# Editing a nanobody against a CBS domain protein

The surface this nanobody covers is built around an arginine-rich stretch near the target's N-terminus, with strands and a helix from later in the chain alongside. It offers charged side chains, exposed backbone and some hydrophobic ground. The target is a CBS domain-containing protein from Gammaproteobacteria, possibly just one domain of it.

Target sequence: MPKSIEVREYMRTPRTVKHSATVSEAAQVIIENRVSGIVVVDDDGQLVGMLSELDCMQAIVSTVYNGGTPGAEKVKDVMTKDVAVNRPSEDIITVAAEMLKHKHRRRPIVDNGKLVGQISCRQLLRAIKDFGG

Starting nanobody: EVQLQASGGGLVQAGGSLRLSCAASRSISPEDFMGWYRQAPGKQRELVASIWGESNTYYPDSVKGRFAISRDNAENTVYLQMNSLKPEDTAVYYCNTQNQNDEDFWGQGTQVTVSS

Computed backbone of the complex, before any changes:
């Protein structure tokens, strides 16, 4: 009888940045935390977007070519707003399949409209490894 | 390396309360995950509470309203207040933290036994 493993068992602290932050500030969070992307929140802590390393690089390159100040861009202006999310009760294998299909490296976890965590490919691998134990 | 020390378990009658403590050997970033898990014999380990930041908490439905997680950053300690305890809450309780490099650290368990 296989036991279902739910996302809540492996979700962890979302790495976040405020939508009002600059790309420079967001890049610092990405580099310091050694992650490929972070969750963007508003002033109330509500999920409003995702920002990847590539989103940051795109913004900086575009700004340099247009003669602007790289890194001064606002996160809210360059973030991905259409964010796929998952819930704590979802099955880990189902979530892994969705992430593979869409090539997502991480997903915010939302419970009743509230950001409560995130799940990454590394955490999913850890969960899959633990299935045998 | 972070070492976690869980304490506060024991025997309690149904309807009673216990407060578990998890002390860390060094300062833990407020942004790091802190969580309490439990495991009863023959069952999978399950999350019962987590906290990130100062007040961002999560509880599964099985304990929501009965359990409360909190942290004291000055003491490098996280707490689990367990109220209205039921025999099905009987388990070994473990605390956990995960640092910014996705490394998990687990404390030794503390036994909670709830008698009818």
């Amino acid at each position: 009888m296989p036991k279902s493993i739910e996302v809540r068992e492996y979700m962890r602290t979302p790495r976040t940045v405020k939508h009002s932050a600059t790309v420079s500030e967001a890049a610092q969070v990405i580099i310091e935390n050694r992650v490929s992307g972070i969750v963007v929140v508003d002033d109330d802590g509500q999920l409003v977007g995702m920002l990847s390393e590539l989103d940051c690089m795109q913004a900086i390159v575009s700004t340099v070519y247009n003669g602007g100040t790289p890194g001064a861009e606002k996160v809210k202006d360059v973030m991905t707003k259409d964010v796929a999310v998952n819930r704590p009760s979802e099955d880990i294998i189902t979530v892994a399949a969705e992430m593979l299909k869409h090539k997502h490296r991480r997903r915010p976890i939302v419970d009743n409209g509230k950001l409560v965590g995130q799940i990454s490919c590394r955490q999913l691998l850890r969960a899959i490894k633990d299935f045998g134990g | 390396e972070v070492q976690l020390q869980a304490s506060g378990g024991g025997l309690v009658q149904a309807g009673g309360s216990l407060r578990l403590s998890c002390a860390a050997s060094r300062s833990i970033s407020p942004e790091d995950f802190m969580g309490w898990y439990r495991q009863a014999p023959g069952k999978q380990r399950e999350l019962v509470a987590s906290i990130w930041g100062e007040s961002n908490t999560y509880y599964p439905d099985s304990v929501k309203g009965r359990f409360a997680i909190s942290r004291d950053n000055a003491e490098n300690t996280v707490y689990l207040q367990m109220n209205s305890l039921k025999p099905e809450d009987t388990a070994v309780y473990y605390c956990n933290t995960q640092n910014q490099n996705d490394e998990d650290f687990w404390g030794q368990g503390t036994q909670v036994t709830v008698s009818s």

Nothing here has been made or tested; structures and outcomes alike are computed. Numbering is sequential along each chain, not by an antibody scheme.

At the start, the binder's CDR1 lies against target R12, T13 and R15, CDR2 reaches the patch around M11 and V116, and CDR3 brings acidic side chains to R12, R122 and R126. Each step edits the incumbent, the best design so far.

## Step 1: T57V

The T57V variant is predicted to perform on par with the incumbent. In CDR2, T57 only grazes target K114. Valine swaps a hydroxyl for a methyl and brushes V116 as well, apparently too lightly to matter. Threonine stays.

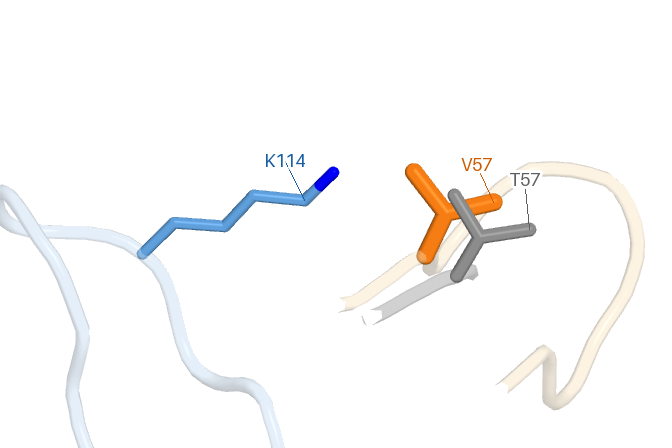
T57V beside target K114, with the old side chain gray, the new one orange and target residues blue. In every panel, a dashed line is a polar contact in that particular model; the description keeps to bonds found in a majority of the models.

## Step 2: F33Y+Y58F

F33Y+Y58F is predicted to weaken binding severely. In the incumbent, F33 of CDR1 rests on target R12, while Y58 of CDR2 hydrogen-bonds to R8 and nestles among R8, M11, P88, D111 and V116. One ring gains a hydroxyl and the other loses one. The variant has no reliable pose, so contacts cannot tell us which edit is responsible. Both are dropped.

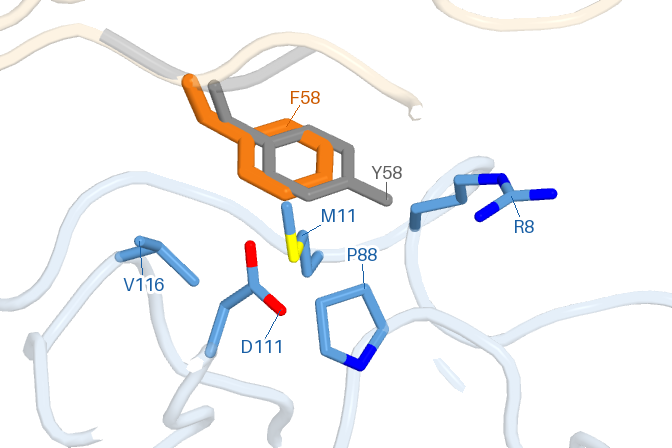
Y58F with target R8, M11, P88, D111 and V116.

## Step 3: Q100L

With Q100L, predicted affinity increases. The CDR3 glutamine lies against target R15, whereas leucine makes only glancing contact with R15, E32 and N33. Leucine may be cheaper to strip of water than an unpaired amide, but these contacts do not really explain the gain. This variant becomes the incumbent.

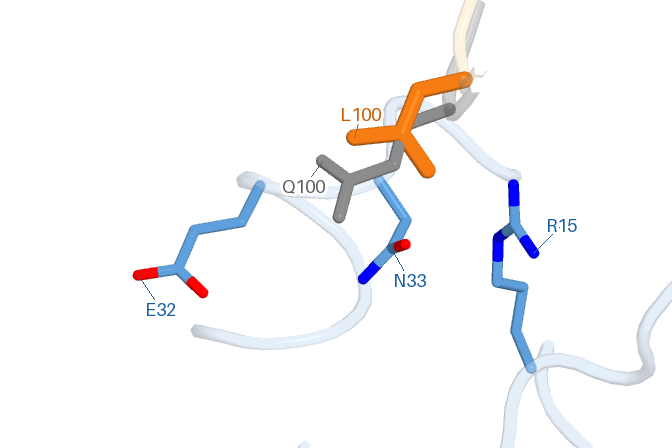
Q100L near target R15, E32 and N33.

## Step 4: Q98A

The Q98A variant is computed to outperform the incumbent. Alanine gives up this CDR3 position's hydrogen bond to target Q123 but still touches R12. Meanwhile, binder L100 settles onto T13 and R15, and framework Y37 gains a hydrogen bond to the backbone of E9. The smaller side chain may let the loop seat more closely. Q98A is carried forward.

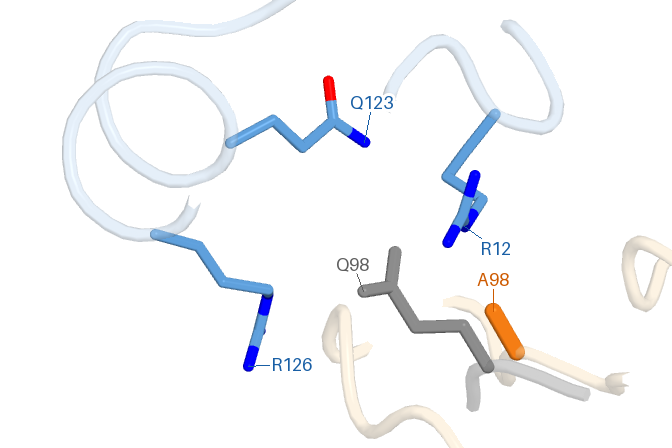
Q98A with target R12, Q123 and R126.

## Step 5: F33Y+L100Y

F33Y+L100Y is predicted to weaken binding. Binder Y33 keeps phenylalanine's contact with target R12 and its backbone hydrogen bond to T13. Y100, however, abandons leucine's place on T13 and R15, including a backbone hydrogen bond, and leans on target N33. That shift is a plausible cause, though the edits are not separated. Neither is kept.

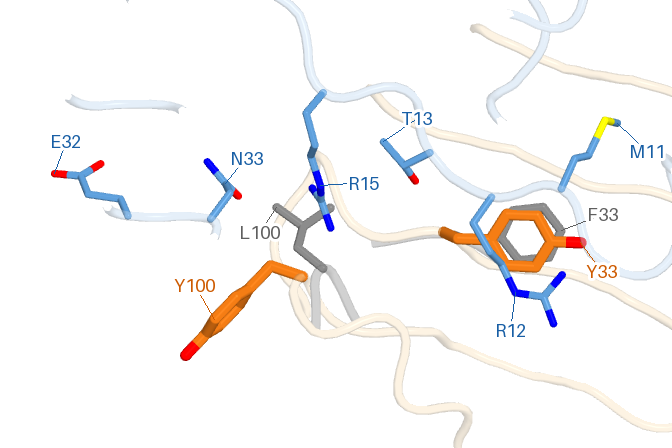
F33Y+L100Y around target R12, T13, R15 and N33.

## Step 6: L100Y+D104S

After L100Y+D104S, modelled affinity falls sharply. Y100 again leaves target T13 and R15, this time for R34. In CDR3, D104 forms salt bridges with R12 and R126, and uncharged serine retains only a hydrogen bond to R12. Binder Y37 also loses its bond to E9. A new salt bridge from binder D32 to R15 apparently cannot compensate, and the incumbent stands.

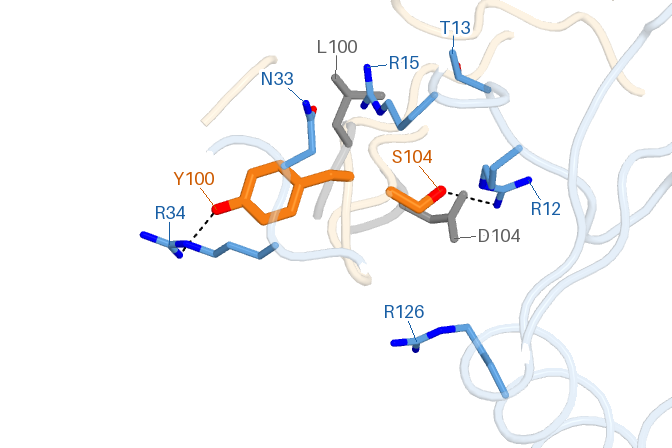
L100Y+D104S with target R12, T13, R15, R34 and R126.

## Step 7: Y58K

The Y58K variant is predicted to perform far worse than the incumbent, and no trustworthy pose emerges. Lysine removes the ring that lies against target M11, P88 and V116, and would put a positive charge near R8. Either could hurt, even with acidic D111 nearby. Tyrosine stays.

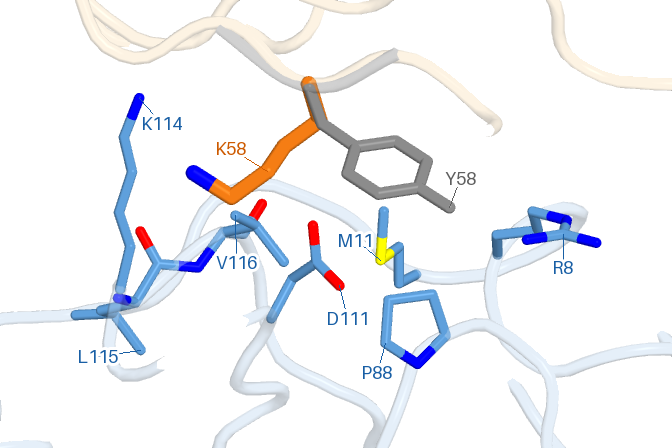
Y58K laid onto the earlier design's pose, among target R8, M11, P88, D111 and V116.

## Step 8: S29P+F33W

S29P+F33W is predicted to strengthen binding. Binder W33 preserves the contact with target R12 and the backbone bond to T13, and its larger ring also reaches M11, though Y37 loses its bond to E9. Neither serine nor proline at position 29 holds a steady contact, but proline could stiffen CDR1. The credit cannot be divided, and both edits join the incumbent.

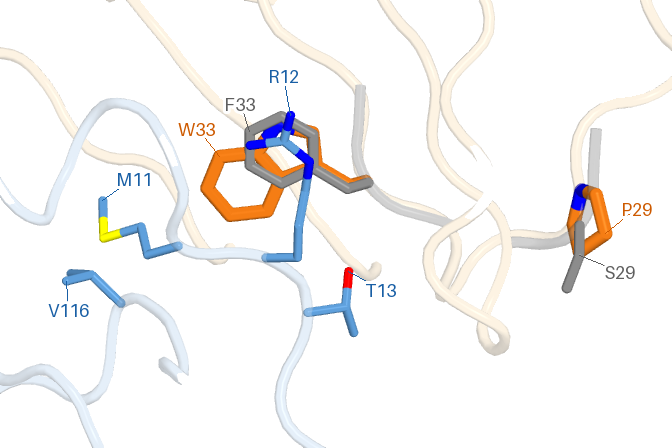
S29P+F33W with target M11, R12, T13 and V116.

## Step 9: T57W

With T57W, predicted affinity holds. By now, the backbone of binder T57 hydrogen-bonds to target K114. Tryptophan keeps that bond and lies along the lysine, and binder S55 adds a backbone bond to it too. Extra contact with a flexible lysine seems to be worth little, so T57 remains.

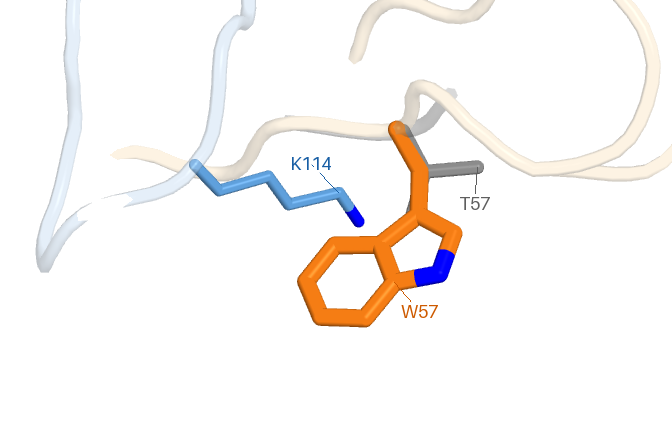
T57W against target K114.

## Step 10: S50W

The S50W variant is computed to fall far short of the incumbent. In CDR2, S50 has no lasting contact with the target. Tryptophan presses onto M11, R12 and T13, but binder W33 loses M11, and both E31 and W33 lose their backbone bonds to T13. The new ring appears to crowd CDR1 out of position, a cost that a fresh salt bridge from binder D102 to R12 does not repay. Serine stays.

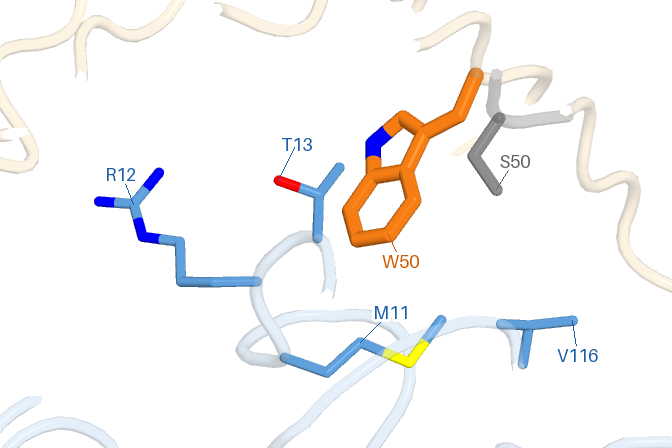
S50W with target M11, R12, T13 and V116.

## Step 11: Y58V

Y58V is predicted to weaken binding greatly. Valine still touches target M11 and V116 but no longer reaches R8, P88 or D111. Binder T57 loses its backbone bond to K114, and framework K64 its salt bridge to D111. Hydrophobicity alone seems insufficient without the reach of a ring. The edit is discarded.

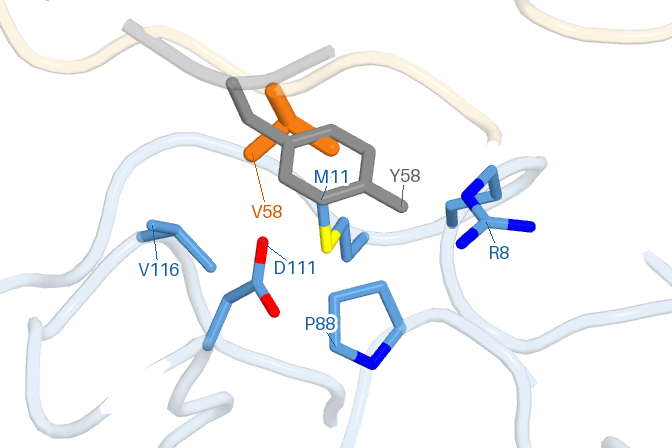
Y58V among target R8, M11, P88, D111 and V116.

## Step 12: D104E

Modelled affinity is about the same after D104E. Glutamate preserves the salt bridge to target R12, suggesting that the charge matters more than the length. Binder N101 gains a hydrogen bond to R15 and D102 a salt bridge to R122, without clear benefit. The incumbent keeps D104.

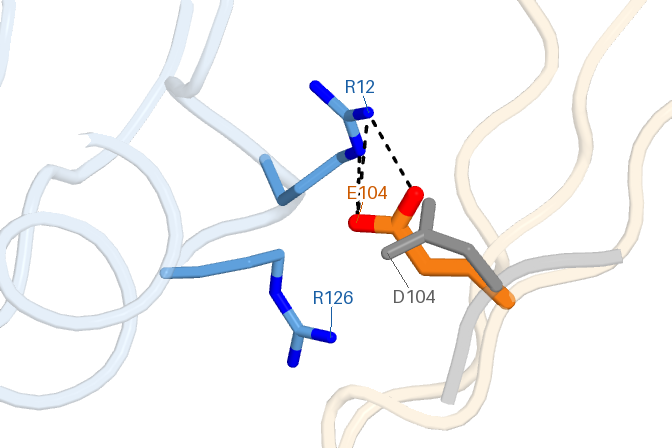
D104E with target R12 and R126.

## Step 13: W33Y+A98S

The W33Y+A98S variant is predicted to perform far worse than the incumbent. Binder Y33 holds on to target R12 and T13 but loses M11, while S98 presses on R12, which alanine now only skims. Binder W52 slips off L115, and D102 picks up R122. Lost hydrophobic contact or the new hydroxyls could be responsible, and both edits are dropped.

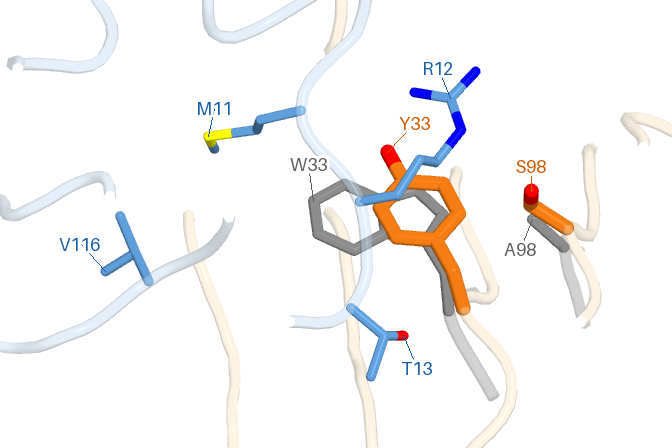
W33Y+A98S near target M11, R12, T13 and V116.

## Step 14: N96G

N96G is predicted to weaken binding. At the base of CDR3, N96 scarcely meets target R12, and glycine has no steady contact. Although binder Y37 regains its bond to E9, W33 loses M11 and W52 loses L115. The asparagine may support the surrounding loops, which glycine could loosen. N96 stays.

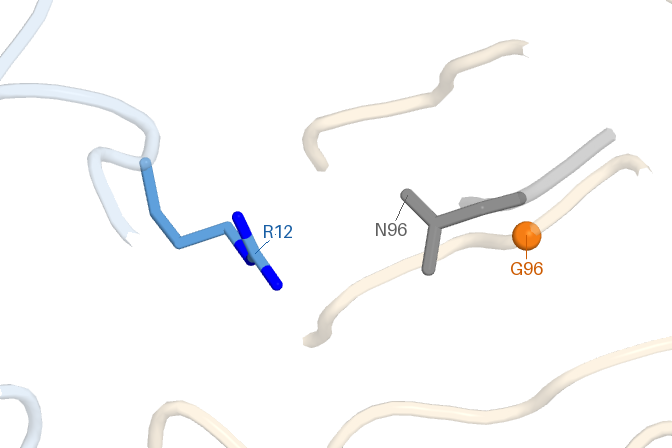
N96G near target R12.

## Step 15: D32N+Y58F

With D32N+Y58F, expected affinity holds. Binder position 32, in CDR1, only brushes target T13 with either side chain. F58 loses the hydrogen bond to R8 but keeps all of tyrosine's packing, so the hydroxyl looks dispensable here. That casts suspicion on F33Y in step 2, although the background differs and F33Y is never tried alone. The incumbent is unchanged.

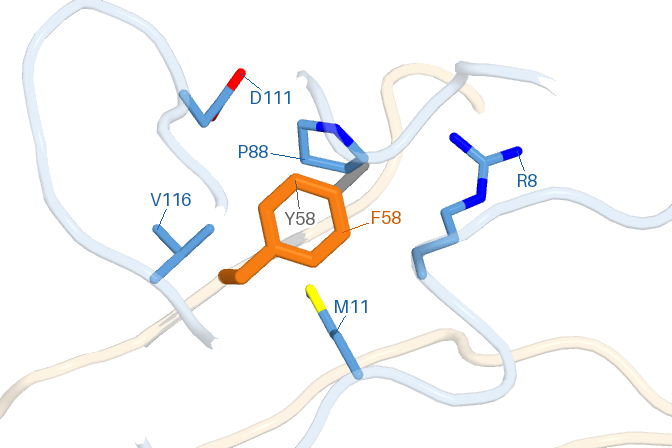
Y58F with target R8, M11, P88, D111 and V116.

## The final design

The best design is the one from step 8, carrying S29P+F33W+Q98A+Q100L. It is predicted to bind far better than the starting nanobody, with a confidently modelled interface.

Final sequence: EVQLQASGGGLVQAGGSLRLSCAASRSIPPEDWMGWYRQAPGKQRELVASIWGESNTYYPDSVKGRFAISRDNAENTVYLQMNSLKPEDTAVYYCNTANLNDEDFWGQGTQVTVSS

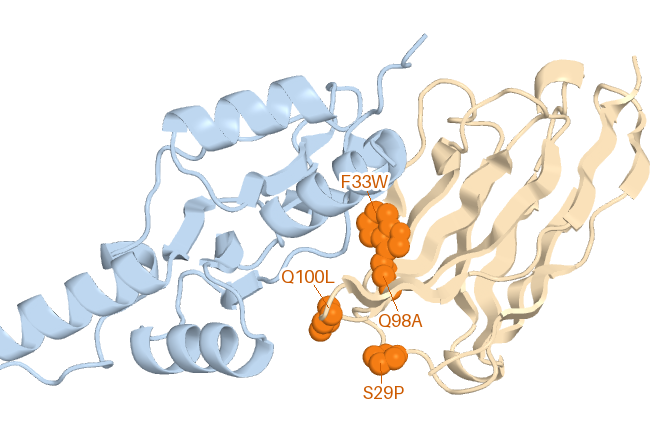
The whole final complex, with the target pale blue, the binder pale orange and side chains that differ from the start as orange spheres.

## What this target wants

The predictions favor aromatic rings around target M11. Binder position 58 needs one to span R8, M11, P88, D111 and V116, with tyrosine or apparently phenylalanine serving. Tryptophan at 33, introduced alongside P29, covers M11 and R12. The best design also keeps W52 on P14 and L115, CDR1's backbone bonds to T13, and K64 paired with D111.

In CDR3, they favor alanine at 98, leucine at 100 against target T13 and R15, and an acidic side chain at 104 facing R12. Position 57 tolerates valine or tryptophan without gain.

They argue against lysine or valine at binder position 58, tryptophan at 50 and glycine at 96. Tyrosine at 33 or 100 and serine at 98 or 104 are also suspect, though only ever tried in pairs. Added contacts are not enough when they displace the loops already in place.